# Shaping a minibinder against a cyclic nucleotide-binding domain

The target is a cyclic nucleotide-binding domain-containing protein from Pseudomonadota, possibly just one domain of it. The site is a largely nonpolar helical surface bordered by charged and polar loops.

Target sequence: MNAPLPAVLRFDIQGLAAAITHSHASDALRCQFTQQQWEILAGYMQPFAMQPGQVLIERGSNDQTLYFIESGTLSVHYEDDKGRIRLALVASGTVIGEGAFFSRLPRNATVQASNASKVWCLTALRFKELANRHSPIALELTLAMGGVLAKRLYNRPKRVAVT

The starting binder has 85 residues and meets the site with its second and third helices: GIDELRRELEDLARRLANSDNENIKQAALAIFQIIAEIEEYAEDLRRGRDGGDRRRARRRLREAISIFVNFFDILQSAFRAHRRQ

The predicted pose of the binder on its target:
Amino acid sequence: MNAPLPAVLRFDIQGLAAAITHSHASDALRCQFTQQQWEILAGYMQPFAMQPGQVLIERGSNDQTLYFIESGTLSVHYEDDKGRIRLALVASGTVIGEGAFFSRLPRNATVQASNASKVWCLTALRFKELANRHSPIALELTLAMGGVLAKRLYNRPKRVAVT
Amino acid sequence: GIDELRRELEDLARRLANSDNENIKQAALAIFQIIAEIEEYAEDLRRGRDGGDRRRARRRLREAISIFVNFFDILQSAFRAHRRQ
């Protein structure tokens, strides 16, 4: 057990922090945390790697977990207001799963990796624990997700899905 | 009914719009846009859209209301905890 793990299998919250801080995407998660706050948040999350085509969220499932994208691109397959299935791409530096997290309703879209990706998950239970013990972090994260909701609801077409 | 739920969203948006926090103001703007879209769906329902359109519109309204009610509840809880230091 003397060889270090390859870089692709190592996870450090600063990778996610950099992706969020440096994102130029319109729906980037706009939050500001100190290094200590990032480390606290990391203790409530579980990172993992995804392969191309791997499904992260399945439409209709009863799951309220938030996923933060450190690297890679995810595809979102959702139903528009006319019942047609649409495709959207989501870059790193943001969150997905926010729709069901807030709505508490079944997932309204299927999300899968378009390429090799790294994500961090935060379950609804862990979010509640975070909010109870570190309310400034939970507040900042919630405010940032409000910004993401706003951006995704204003994208053209105006009815682009919230996941 | 739908009109009651729309008024509930309007009340939430007005409370959020009074905030000094820019992110909260942006959330309020998004709620106002959703209210406009909900009214468009409600008008489509009154024009006799088929059952599938009606079911999709109700689902979207229910989801939007749930999102913003819970978003507001989480904000209020975190804000109160923050004030306690």

Nothing here is measured in a lab: the structures are predicted, and every effect is judged from a model's rating of the interface. Each step mutates the template, meaning the best design so far, and is compared with it.

## The end of the third helix

The first step puts valine in place of binder His82, and computed binding goes up. Histidine only grazes target Ser135 and Pro136, whereas valine rests against both and reaches Leu139. A compact nonpolar group seems to suit this patch, and binder Gln85 also gains a hydrogen bond to Ser135. Val82 joins the template.

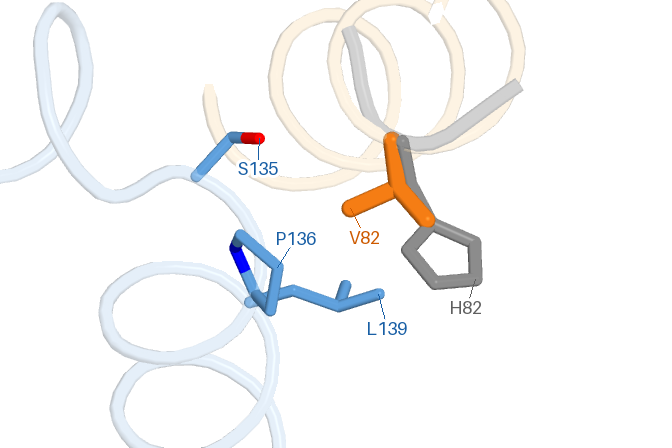
Valine in place of His82 beside Ser135, Pro136 and Leu139, with the old side chain gray, the new one orange and target residues blue. Here and below, any dashes link polar atoms that lie close in one sampled model; the text counts only contacts that most of the models share.

Glycine in place of binder Ala78 gives a better predicted binder and is kept. Contact with target Leu139 thins, while distant binder Asn23 now touches target Gly147. Losing the methyl may let the helices settle differently, but the contacts offer no clear explanation.

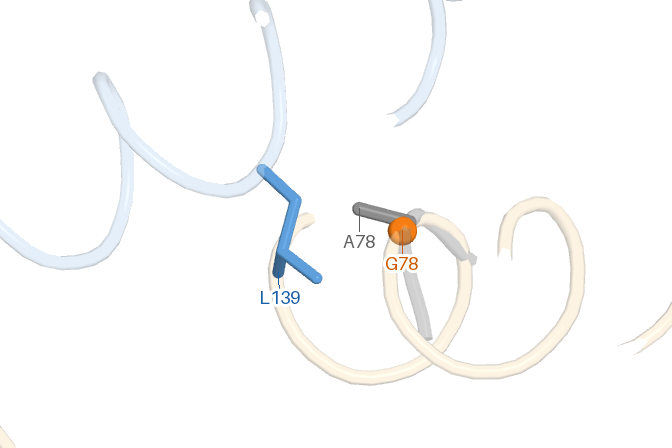
Glycine in place of Ala78, next to target Leu139.

## The second helix and its neighbors

The next step puts leucine in place of binder Gln33, glutamine in place of Glu37 and glycine in place of Arg84. The set is predicted to be advantageous. Leucine extends the old contact with target Tyr154 to Ala150 and Leu153, a natural match for a hydrocarbon side chain. Gln37 hydrogen-bonds to target Arg156, which glutamate only brushed, and position 84 has no lasting contact either way. Binder Asn23 also gains a hydrogen bond to target Glu140. All three mutations carry forward, with no way to divide the credit.

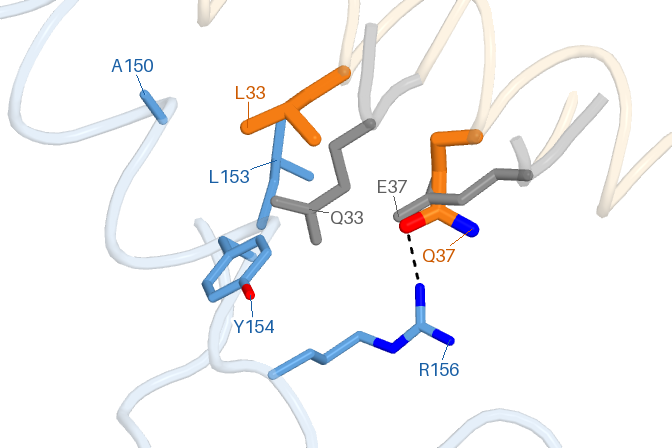
Leucine in place of Gln33 and glutamine in place of Glu37 near target Ala150, Leu153, Tyr154 and Arg156, with the old binder overlaid on the new pose.

With lysine in place of binder Leu33 and valine in place of Ser66, the design is predicted to bind far worse. Lysine keeps target Tyr154 but loses Ala150 and Leu153, and binder Leu29 also leaves Ala150. Valine touches target Ser103 as serine does. Charge on the nonpolar patch is the likelier cause, though neither mutation is tested alone. The template stands.

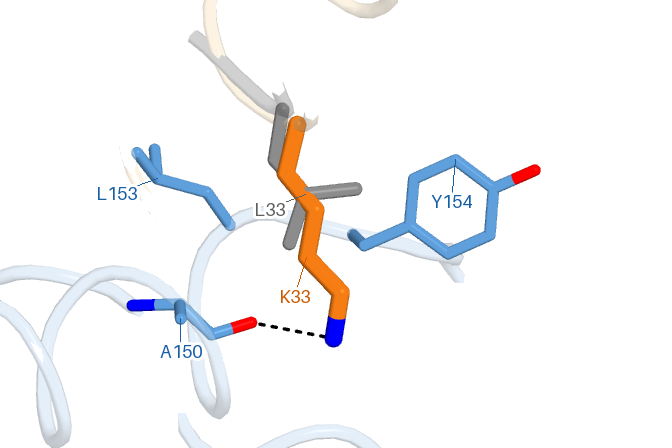
Lysine in place of Leu33, with target Ala150, Leu153 and Tyr154.

Lysine in place of binder Gln37, together with tyrosine in place of Ala64, is predicted to be helpful. Position 37 trades its hydrogen bond to target Arg156 for a salt bridge with Asp81. Tyrosine lies against target Leu153, which alanine does not reach, while binder Ile34 loses that contact. Charge pairing and ring packing could both contribute, and both mutations are adopted.

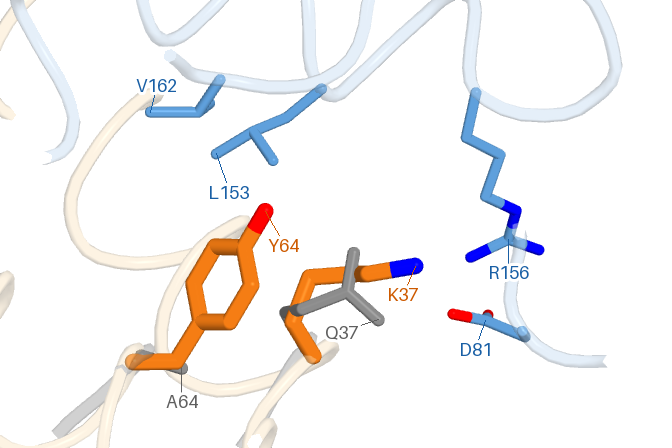
Lysine in place of Gln37 and tyrosine in place of Ala64, among target Asp81, Leu153, Arg156 and Val162.

Computed binding goes up with glutamate in place of binder Ile24 and glutamine in place of Glu40. Position 24 touches target Leu143 before and after. Position 40, previously without a stable contact, now hydrogen-bonds to target Asp81, plausibly because an amide can donate a bond where a carboxylate would be repelled. The pair enters the template, although binder Gln85 loses its bond to target Ser135.

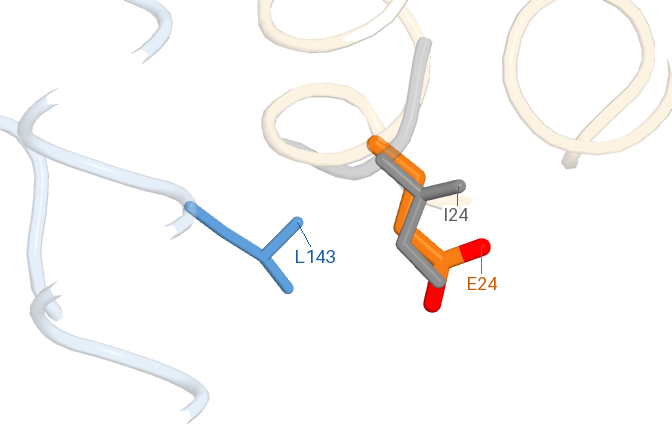
Glutamate in place of Ile24, beside target Leu143.

Phenylalanine in place of binder Asn23 is predicted to be harmful and is dropped. Asparagine hydrogen-bonds to target Glu140 and the backbone of Arg30. The ring leans on Arg30 and Gln32 but can make neither bond, which probably accounts for the loss.

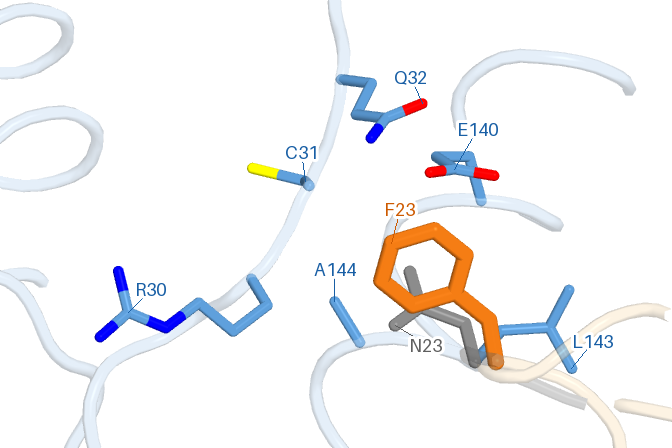
Phenylalanine in place of Asn23, near target Arg30, Gln32 and Glu140.

## Around the central phenylalanines

Methionine in place of binder Arg56, histidine in place of Asn70 and leucine in place of Phe71 together leave computed binding about level. Methionine touches target Glu79 and Asp81 but lacks arginine's bond to the Asp81 backbone. Histidine preserves the bond to the backbone of target Phe102 and adds packing there. The smaller leucine keeps Phe102 but loses Thr142 and Gly146. Salt bridges from binder Lys37 and Arg60 also disappear, so gains may be masking losses. The template is unchanged.

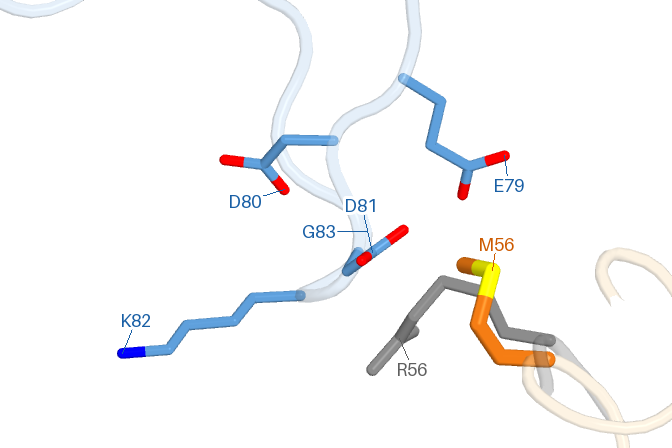
Methionine in place of Arg56, along target residues Glu79 to Gly83.

Lysine in place of binder Gln26 with glycine in place of Ser66 is predicted to be harmless, with no gain to carry forward. Lysine sits against target Gly147 as glutamine does, while glycine only skims Phe102 and Ser103.

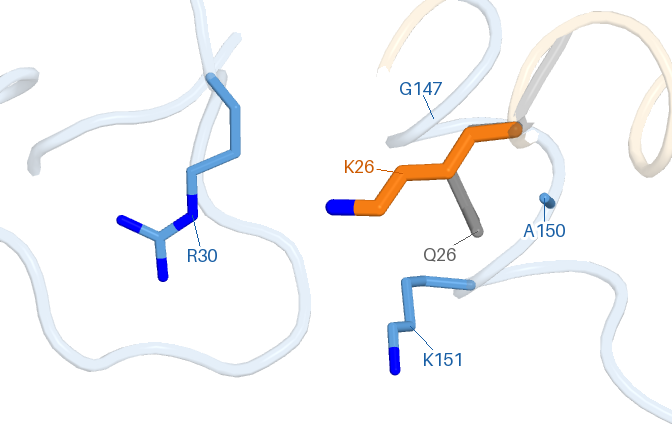
Lysine in place of Gln26, near target Arg30, Gly147, Ala150 and Lys151.

On its own, glycine in place of binder Ser66 makes little predicted difference. Serine's packing against target Ser103 fades, so that contact appears dispensable. The template keeps serine.

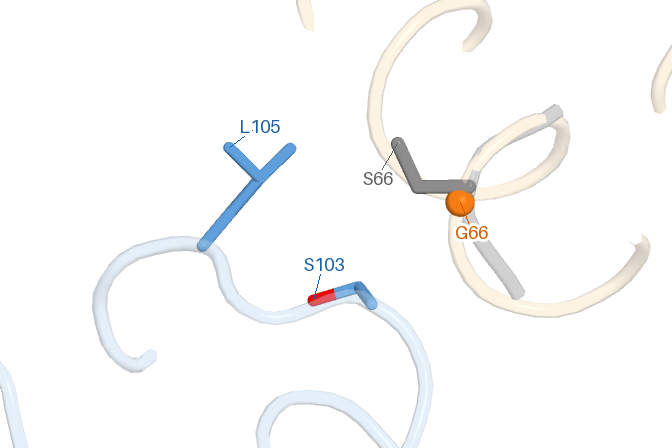
Glycine in place of Ser66, with target Ser103 and Leu105.

Tryptophan in place of binder Ser66, asparagine in place of Ile74 and threonine in place of Leu75 are together predicted to be severely damaging. The model cannot place this variant reliably, so its contacts are unknown. In the template, Ile74 meets target Phe102, Phe127 and Thr142, and Leu75 meets Thr142 and Leu143. Polar replacements probably undermine this hydrophobic core, though tryptophan might also crowd target Ser103. None is kept.

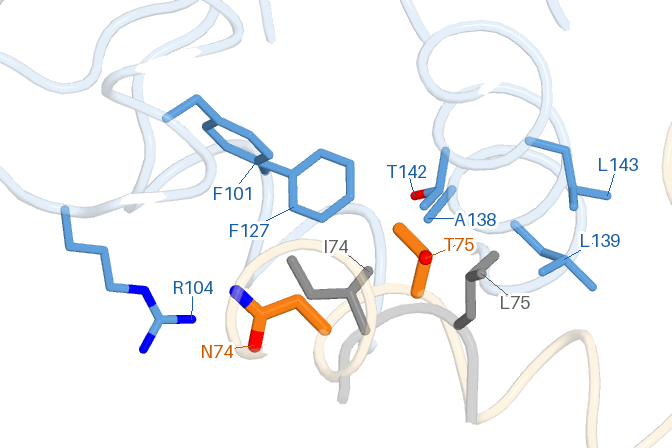
Asparagine in place of Ile74 and threonine in place of Leu75 near target Phe127, Thr142 and Leu143, with the variant overlaid on the earlier pose.

Phenylalanine in place of binder Asn70 is predicted to be tolerated, without improving on the template. The hydrogen bond to the backbone of target Phe102 goes, but the ring packs against that residue and still touches Arg104, perhaps an even trade.

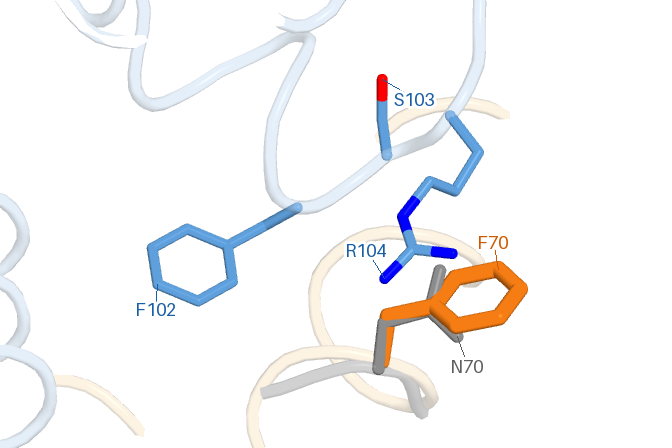
Phenylalanine in place of Asn70, beside target Phe102, Ser103 and Arg104.

## The rim of the site

Computed binding barely moves with isoleucine in place of binder Arg6 and lysine in place of Ala81, so neither is retained. Position 6 stays clear of the target. Lysine firms up a faint contact with target Ser135 and hydrogen-bonds to Asn132, but such a peripheral bond may be worth little in competition with water.

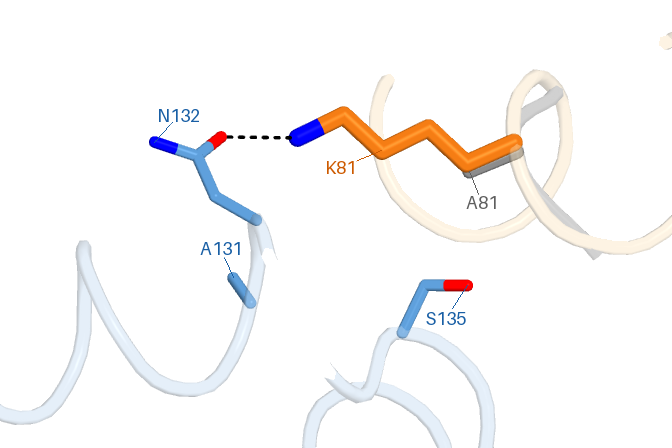
Lysine in place of Ala81, near target Ala131, Asn132 and Ser135.

Arginine in place of binder Asp44 is predicted to be neutral and is set aside. Aspartate has no regular target partner, whereas arginine forms a salt bridge with target Asp81. However, binder Lys37 and Gln40 lose their bonds to Asp81, and Arg60 loses its bridge to target Glu79. Arginine seems to displace existing partners instead of adding to them.

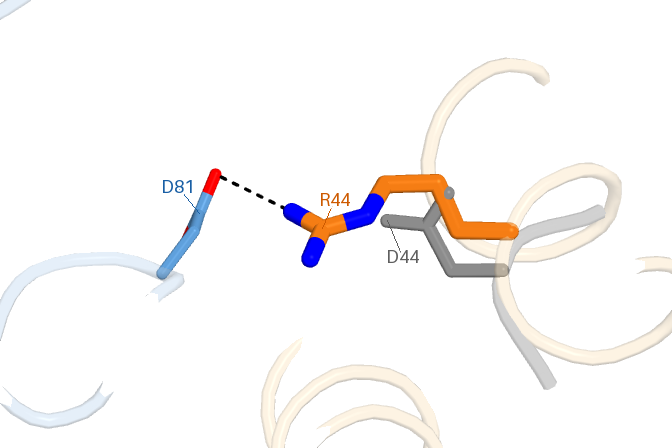
Arginine in place of Asp44, facing target Asp81.

Arginine in place of binder Glu22 with phenylalanine in place of Asn23 makes a poorer predicted binder. Arginine gains only a glancing contact with target Gln32, and the ring again forfeits the bonds to Arg30 and Glu140. The template stays as it is.

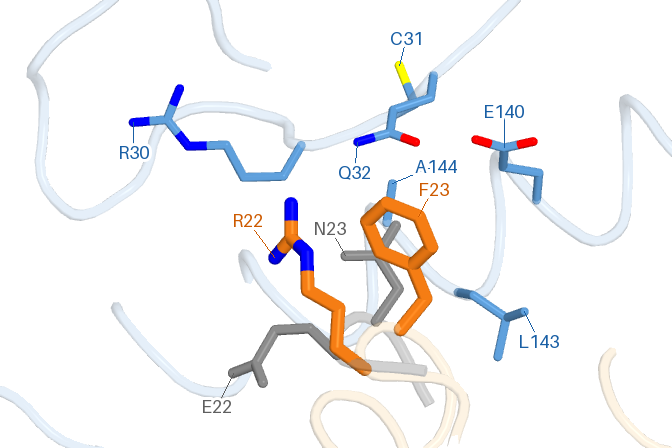
Arginine in place of Glu22 and phenylalanine in place of Asn23, near target Arg30, Gln32 and Glu140.

With phenylalanine in place of binder Asn23 and lysine in place of Ala81, computed binding goes down, and the pair is discarded. Lysine reaches target Asn132 as before, but apparently cannot make up for the hydrogen bonds lost at position 23.

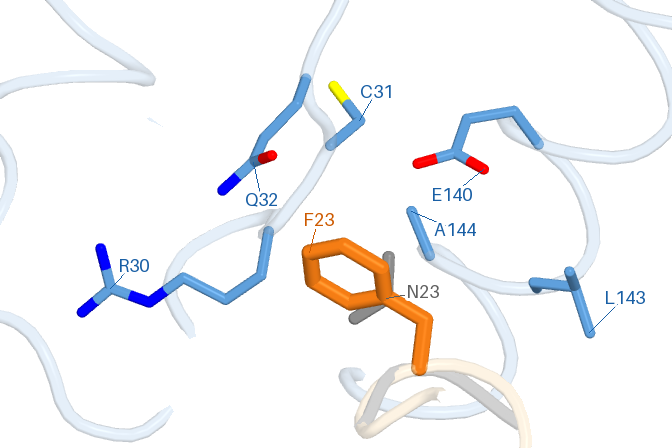
Phenylalanine in place of Asn23, with target Arg30, Cys31, Gln32 and Glu140.

## The interface as a whole

The best design comes from the sixth step and carries Glu24, Leu33, Lys37, Gln40, Tyr64, Gly78, Val82 and Gly84. It is predicted to bind far better than the starting binder, with a confidently modelled interface.

Its sequence is: GIDELRRELEDLARRLANSDNENEKQAALAIFLIIAKIEQYAEDLRRGRDGGDRRRARRRLREYISIFVNFFDILQSGFRAVRGQ

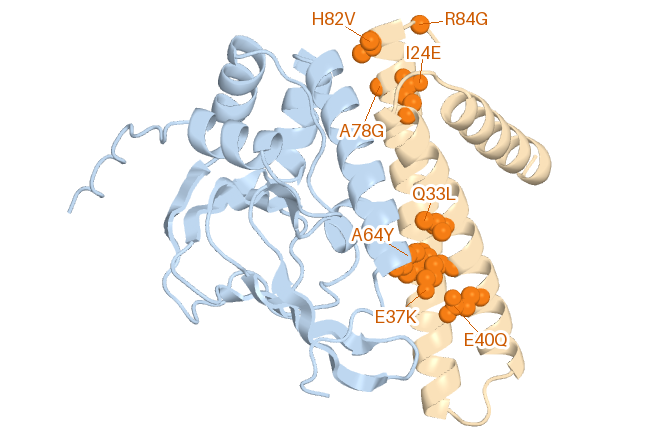
The final complex, with the target pale blue, the binder pale orange and side chains that differ from the start as orange spheres.

The predictions favor a hydrophobic center. Binder Ile67, Phe71, Ile74 and Leu75 cover the surface formed by target Phe102, Phe127, Thr142 and Leu143. Binder Leu33 and Tyr64 extend the packing to target Ala150 and Leu153, and compact Val82 fits beside Pro136 and Leu139, with glycine preferred to alanine at binder position 78.

At the edges, they favor matched polar partners: binder Asn23 for target Glu140 and the Arg30 backbone, and binder Lys37, Gln40 and Arg60 for the acidic stretch from Glu79 to Asp81. Binder position 66 accepts glycine and position 70 accepts a ring, while further positive charge at 44 or 81 brings no predicted gain.

The clearest thing to avoid is phenylalanine at binder position 23, which lowers computed binding in every variant that carries it. Lysine at 33 and polar side chains at 74 and 75 accompany the largest predicted losses, although that evidence comes only from combined mutations.